# Designing a nanobody against a biotin/lipoyl-containing protein

The target is a biotin/lipoyl-containing protein from Actinomycetes, or possibly one domain of it.

Target sequence: MEKHGTPSEFDASPTWRLVVAPFKGIVKQSAVRAGDTLAPGTEVAVVESHRDRQPVTVPHGGTVVEWLVEDGDPVAPGMPLLRIHPQGAV

Starting nanobody, numbered sequentially along the chain: QVQLVESGGGLVQAGGSLRLSCVVSGSIGRKYNVGWYRQAPGKQRELVAAILSSGKTFYVDSVKGRFTISKDNAKKTVYLQMNSLKPEDTADYFCNLIWKSDGINEVWGQGTQVTVSS

Modelled complex:
């Protein structure tokens, strides 16, 4: 009797991805929360500076792992905002 | 006025350690984040580590497990402990402070050079 293949952590290398601030500003979080599955292109935050607002999207989607900043936090370019797990084809 | 002064850079052999300091002078708001960035010759400046106002820390993969960012609020100082240094860690290291006070405010230090020799 064969068992179904169960991915082990060693054979499956989950890749965490970071959603980072594109430029300096104040982060405005969306309502996404840990455990939410996001479609590609979902807006997860807006970064606002003096005259600019830029949506921050997740181009490949994924499952939200955790917020790394709080709503209203100041952020600099490259600073992580949100950690996601790209759930792959599942 | 807010200013940052980095120190602690220098020449060190591969495998060695350095601790960088970033001293903040002046008053800052309550929501602020501090990042250490580095720039090697001919490269773009990149984030190395960050400590958020919440106390959460973050590291890029290339330094994870080797570098530790921390802060001492009484001394208004943010540290970057760099262990197991490699030649590829050679760069100018810059402290960045970004905070909210009547809008967004950002300041950079002037940098401190780290040179790791084999």
């Amino acid at each position: 009797m064969e068992k179904h293949g169960t991915p082990s952590e060693f054979d499956a290398s989950p890749t965490w991805r970071l959603v980072v601030a594109p430029f300096k500003g104040i982060v405005k979080q969306s309502a996404v929360r840990a455990g939410d599955t996001l479609a590609p292109g979902t807006e997860v935050a807006v970064v606002e500076s003096h005259r600019d607002r830029q949506p921050v999207t997740v181009p490949h989607g994924g499952t939200v792992v955790e917020w790394l900043v709080e709503d209203g936090d100041p952020v600099a370019p490259g600073m992580p905002l949100l950690r996601i797990h790209p759930q792959g084809a599942v | 006025q807010v200013q940052l002064v980095e120190s602690g850079g220098g020449l060190v052999q591969a495998g060695g350690s350095l601790r960088l300091s970033c001293v903040v002078s002046g008053s800052i708001g309550r929501k602020y984040n501090v990042g250490w960035y580095r720039q090697a010759p001919g490269k773009q400046r990149e984030l190395v580590a960050a400590i958020l106002s919440s106390g959460k820390t973050f590291y890029v993969d290339s330094v994870k497990g080797r570098f530790t960012i921390s802060k001492d609020n009484a001394k208004k100082t943010v540290y970057l402990q760099m262990n197991s240094l490699k030649p590829e860690d050679t760069a100018d290291y810059f402290c960045n402070l970004i905070w909210k006070s009547d809008g967004i405010n950002e300041v950079w230090g002037q940098g401190t050079q780290v040179t790791v020799s084999s």

All structures and outcomes here are model predictions, and experiments could show something different.

Step 1. N33F/L52M ranks about level with the starting design, which remains the reference. In CDR1, Phe33 trades a hydrogen bond to the backbone of the target's Pro74 for nonpolar contact with Pro74 and Ala76. In CDR2, Leu52 only grazes the target's Leu68, Val69 and Met79, while Met52 rests against Asp73 and Met79. Gains and losses may simply cancel.

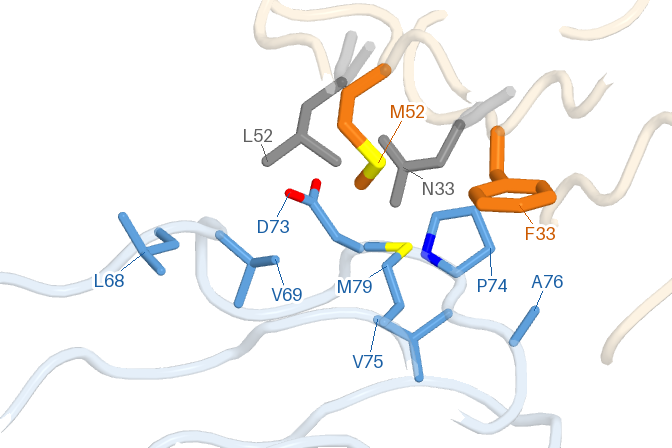
N33F/L52M near the target's Asp73, Pro74, Ala76 and Met79, with old side chains gray, new ones orange and target residues blue. Dashes in these pictures mark polar contacts in a single prediction; only those that persist from model to model count as bonds in the text.

Step 2. With E106R, predicted affinity falls. Glu106 in CDR3 forms a salt bridge with the target's Lys24, and the arginine variant cannot be placed reliably. Setting one positive charge against another is a likely cause.

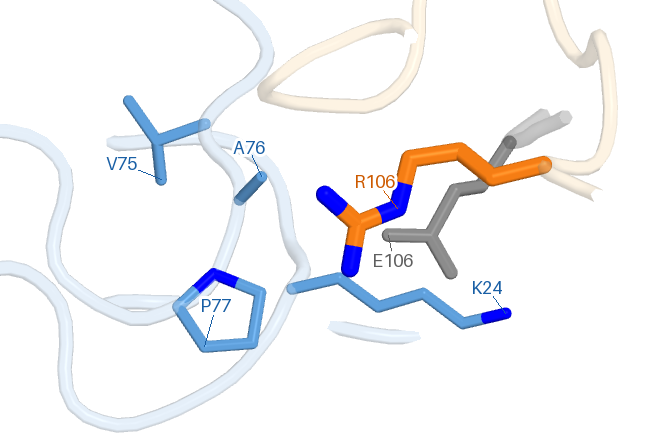
E106R laid onto the reference pose, near the target's Lys24 and Pro77.

Step 3. S54E makes the nanobody less likely to bind, by the model. Ser54 in CDR2 has no lasting contact to lose, yet the variant's position becomes uncertain. The target's Glu70 lies nearby and may repel the added carboxylate.

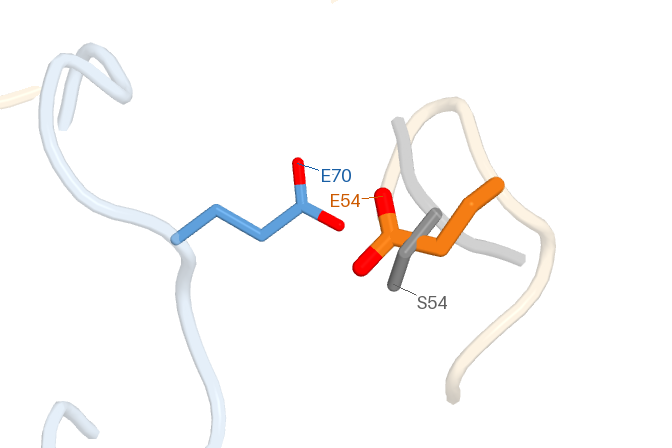
S54E laid onto the reference pose, beside the target's Glu70.

Step 4. L52D/E106T ranks lower, with no dependable pose. Asp52 would bring a charge to the target's hydrophobic Leu68, Val69 and Met79, and Thr106 cannot form the salt bridge with its Lys24. Either could be responsible.

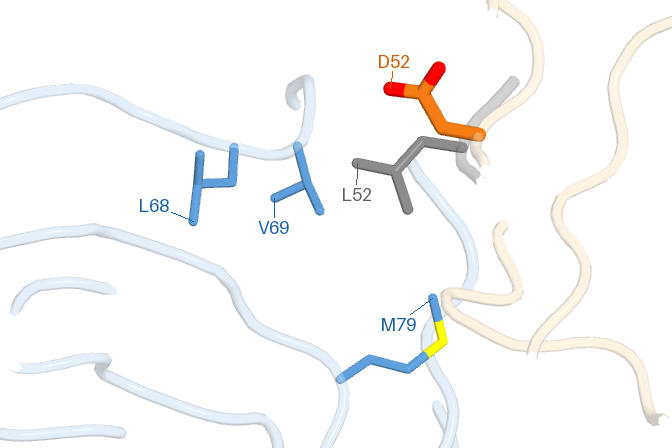
L52D laid onto the reference pose, by the target's Leu68, Val69 and Met79.

Step 5. L52Y/I104P raises predicted affinity sharply and becomes the reference. Tyr52 lies against the target's Leu68, Val69 and Met79, which leucine hardly reached, and hydrogen bonds to the Pro80 backbone. Pro104 in CDR3 keeps isoleucine's contacts with the target's Lys24, Gly25 and Ile26 but leaves Pro74. The binder's Leu47, Ser53 and Ser54 gain contacts, while Tyr37 loses a hydrogen bond and Glu106 its salt bridge. Tyrosine looks the likelier contributor, though the two replacements are not separated.

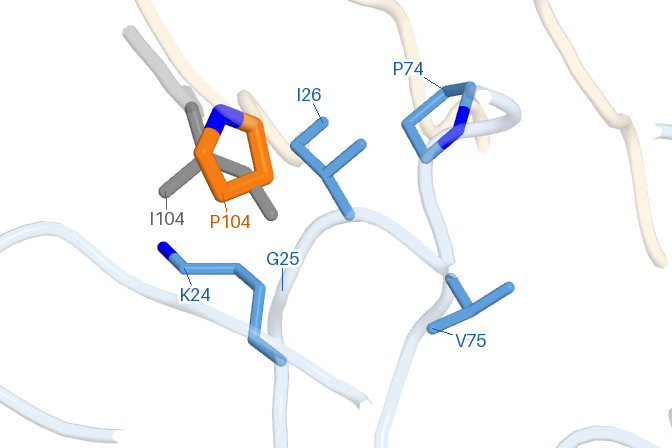
I104P beside the target's Lys24, Gly25, Ile26 and Pro74.

Step 6. Under Y52L/I98T, the modelled interaction gets much weaker and the pose is no longer trustworthy. Leucine gives up the ring and hydroxyl of Tyr52. In CDR3, a smaller, polar threonine replaces the isoleucine that covers the target's Pro74, Val75 and Ala76. Two hydrophobic patches are probably compromised at once.

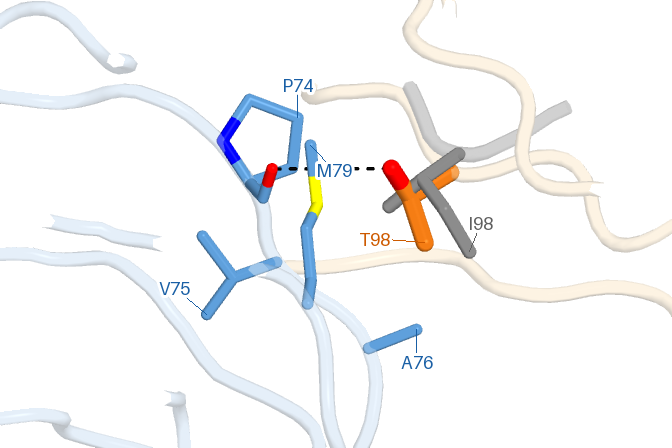
I98T near the target's Pro74, Val75, Ala76 and Met79.

Step 7. K100G/G103E ranks higher, and both CDR3 replacements are carried forward. Lys100 leans on the target's Ile26 and Pro74, which Gly100 only brushes. Gly103 makes almost no contact, whereas Glu103 reaches the target's His50, resting against it and hydrogen bonding to its side chain and backbone. The new bonds may help, as may the flexibility of glycine at 100.

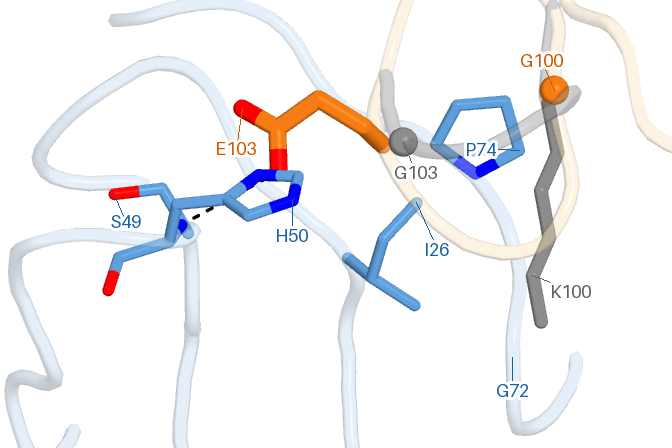
K100G/G103E with the target's Ile26, His50, Gly72 and Pro74.

Step 8. P104L sends predicted affinity steeply down. Leu104 keeps proline's contacts with the target's Lys24, Gly25 and Ile26 and adds Pro74, but the binder's Glu103 loses much of its hold on His50. In this setting, proline may shape the loop so that its neighbor can reach that histidine.

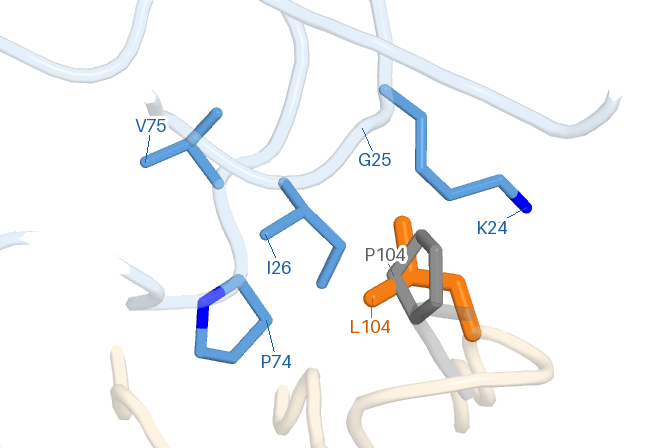
P104L against the target's Lys24, Gly25, Ile26 and Pro74.

Step 9. I98L leaves the design far less likely to bind, by the model. Ile98 sits on the target's Lys24, Pro74, Val75 and Ala76, and no convincing pose emerges with leucine. The two side chains are equally large but branch at different carbons, so the problem is presumably fit within this particular interface.

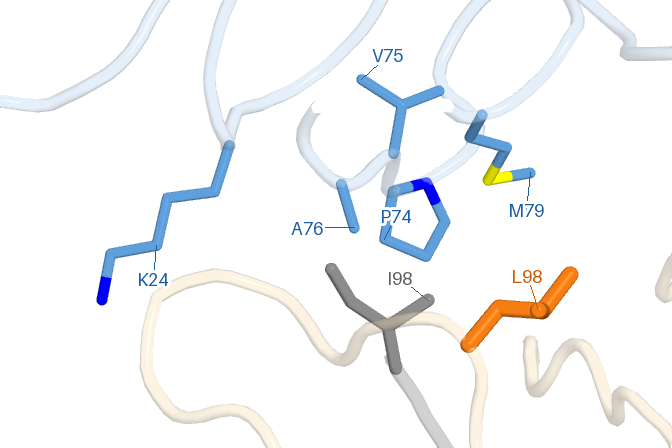
I98L near the target's Lys24, Pro74, Val75 and Ala76.

Step 10. F58A/I98L strengthens the modelled interaction and gives a new reference. Ala58 in CDR2 still meets the target's Leu18 and Pro80, as phenylalanine did, while Leu98 exchanges Lys24 for Met79. The binder's Tyr37 regains its hydrogen bond to the Pro77 backbone, Asn33 switches from Pro74 to Asp73, and Lys31 loses its salt bridge with Asp73. Since only F58A distinguishes this design from step 9, it is what makes Leu98 workable, perhaps by letting the nanobody settle differently.

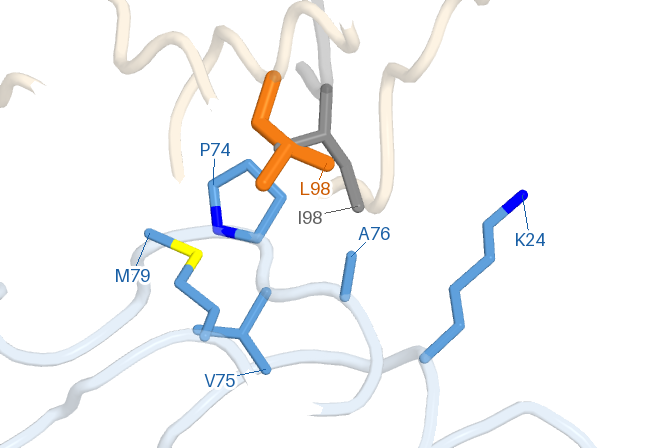
I98L with the target's Pro74, Val75, Ala76 and Met79.

Step 11. W99L/G100A ranks far lower. In CDR3, Leu99 skims the target's Pro74 just as tryptophan did, and Ala100 touches it more fully than glycine. However, the binder's Asp102 and Tyr37 lose hydrogen bonds to the backbones of Gly72 and Pro77. This suggests that one or both of the old residues matter for the loop's shape.

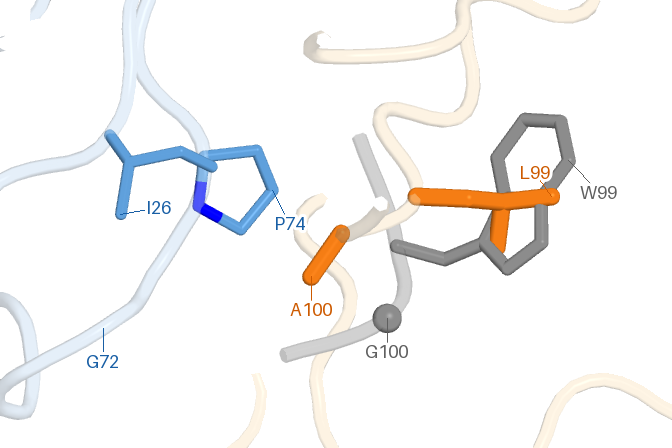
W99L/G100A near the target's Ile26, Gly72 and Pro74.

Step 12. With Y52F/K56R, predicted affinity drops heavily, and the model cannot settle on a pose. Phenylalanine lacks the hydroxyl available for Tyr52's bond to the target's Pro80. Lys56 in CDR2 touches the target's Leu68, pairs with Glu66 and hydrogen bonds to the Trp67 backbone. Arginine keeps the charge but may not fit that arrangement.

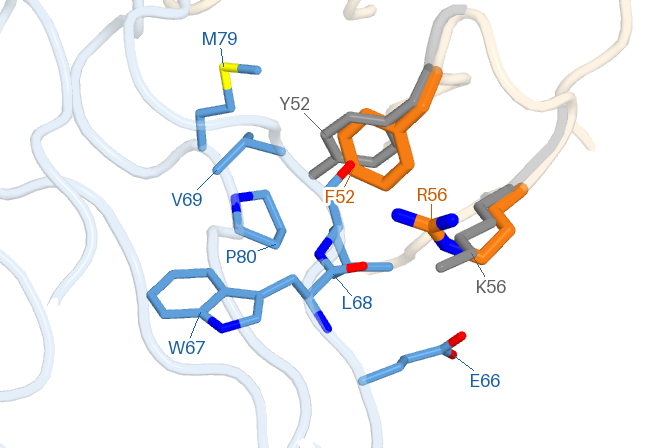
Y52F/K56R laid onto the reference pose, by the target's Glu66, Trp67, Leu68 and Pro80.

Step 13. Y52R/Y59N greatly weakens the modelled interaction, leaving the placement unresolved. Tyr59 in CDR2 only just reaches the target's Leu18, so suspicion falls mainly on Arg52, which would put a charge on the hydrophobic patch that tyrosine covers.

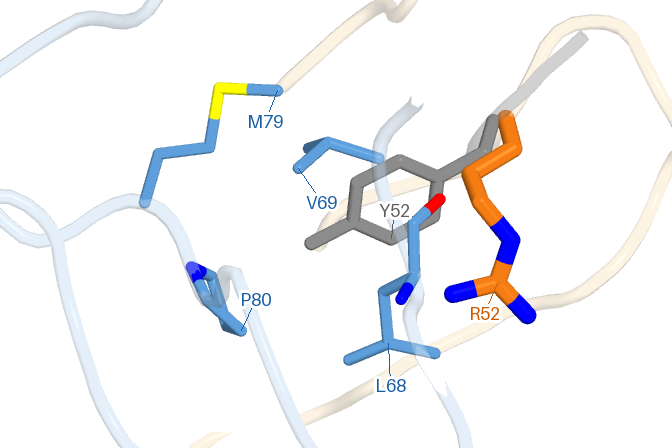
Y52R laid onto the reference pose, near the target's Leu68, Val69, Met79 and Pro80.

Step 14. The Y52F/T57L variant is much less likely to bind, by the model, and has no reliable pose. Thr57 in CDR2 hydrogen bonds to the target's Arg83 through its backbone, which leucine could in principle do too. Phe52 is shared with step 12, pointing to the missing hydroxyl, although neither step tests it alone.

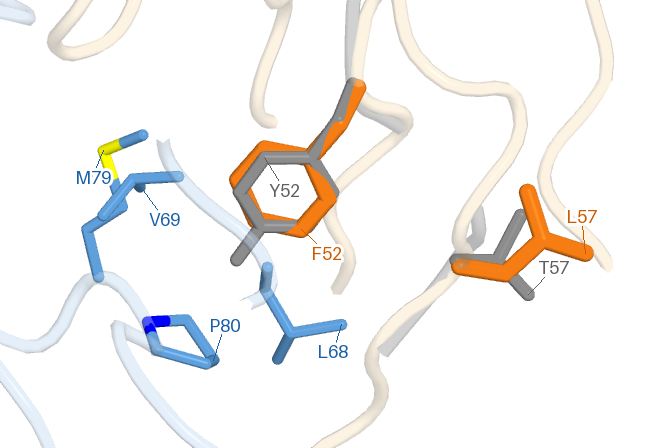
Y52F/T57L laid onto the reference pose, with the target's Leu68, Val69, Met79 and Pro80.

Step 15. P104L raises predicted affinity and is kept. Here Pro104 touches only the target's Ile26, and leucine adds Gly25. The binder's Lys31 recovers its salt bridge with Asp73, and Tyr52 now also rests on Pro80. The same replacement ranked far lower in step 8, before F58A/I98L, so its value evidently depends on the rest of the interface.

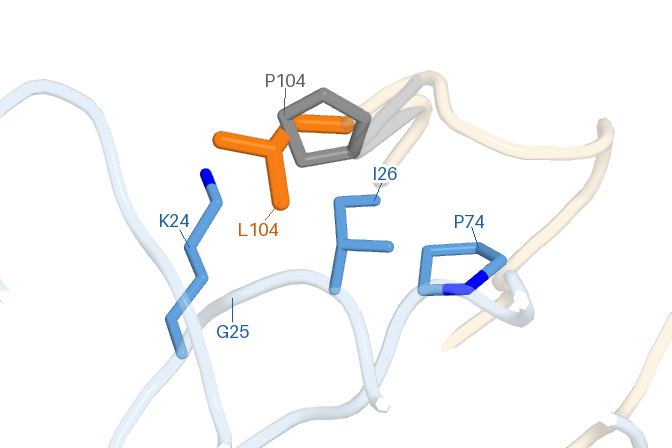
P104L beside the target's Gly25 and Ile26.

Step 16. Y52N/L104K ranks well below the reference. The nanobody shifts, with Asn52 hydrogen bonding to the target's Glu70 and Asp73 and Lys104 lying against His50. These and other new polar contacts apparently cannot repay the loss of Tyr52's hydrophobic patch and of Leu104's contact with Gly25 and Ile26.

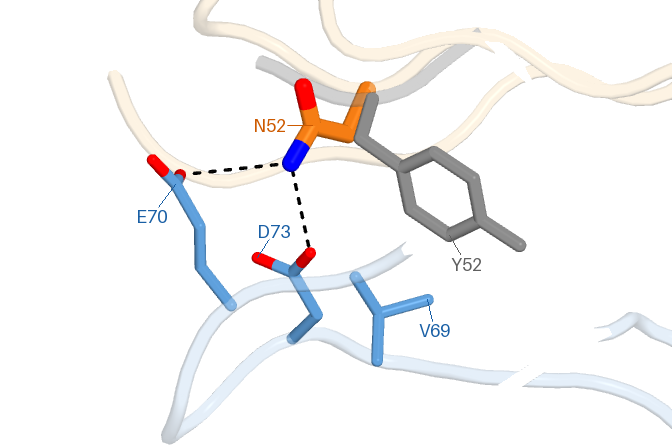
Y52N near the target's Val69, Glu70 and Asp73, with the old binder laid onto the new pose.

Step 17. With G100L/N105S, the modelled interaction gets far weaker. Leu100 reaches the target's Ile26, while Ser105 in CDR3 loses asparagine's faint contact with Pro74. Elsewhere, the binder's Asn33 swaps Asp73 for Pro74, Tyr52 stops resting on Pro80, and Lys56 loses close contact with Glu66. Added bulk at 100 may disturb this seating, but the contacts do not settle the cause.

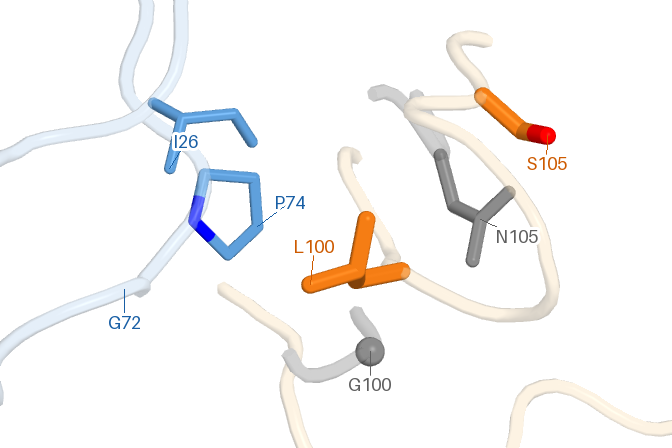
G100L/N105S near the target's Ile26, Gly72 and Pro74.

The best design is the one from step 15, carrying L52Y/F58A/I98L/K100G/G103E/I104L. It ranks far higher than the start, and its predicted interface is confident.

Final sequence: QVQLVESGGGLVQAGGSLRLSCVVSGSIGRKYNVGWYRQAPGKQRELVAAIYSSGKTAYVDSVKGRFTISKDNAKKTVYLQMNSLKPEDTADYFCNLLWGSDELNEVWGQGTQVTVSS

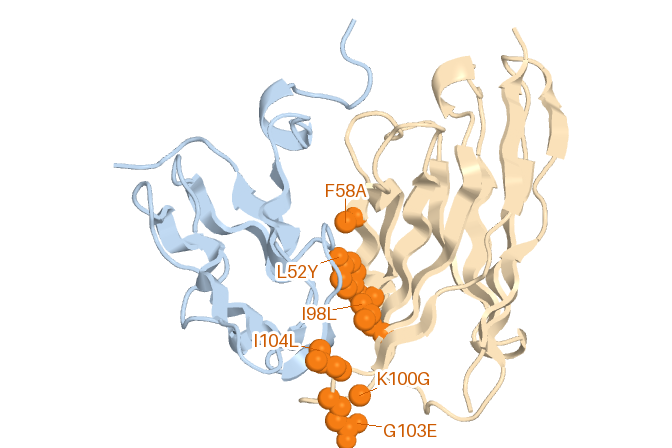
The whole final complex, with the target pale blue, the binder pale orange and side chains that differ from the start as orange spheres.

The predictions favor a binder that covers the target's hydrophobic patches and anchors itself to nearby backbone. Tyr52 does both, spanning Leu68, Val69 and Met79 and hydrogen bonding to Pro80. Position 98 suits a branched hydrophobic side chain over the target's Pro74 and Val75, with leucine favored only alongside the small Ala58. In that setting, leucine at 104 suits the target's Gly25 and Ile26.

Around these patches, the model favors complementary charges: the binder's Lys31 with Glu70 and Asp73, Lys56 with Glu66, Asp102 with Lys28, and Glu106 with Lys24. The binder's Asn33, Tyr37 and Thr57 add hydrogen bonds. Glu103 is retained, though its His50 contact is not among those of the final interface.

The predictions argue against an acid at 54 or a positive charge at 106. They also discourage giving up Tyr52 or Gly100 once these are in place, although those replacements always come paired with others. At 98 and 104, the preferred side chain depends on the rest of the binder, so a replacement is worth retesting whenever the reference changes.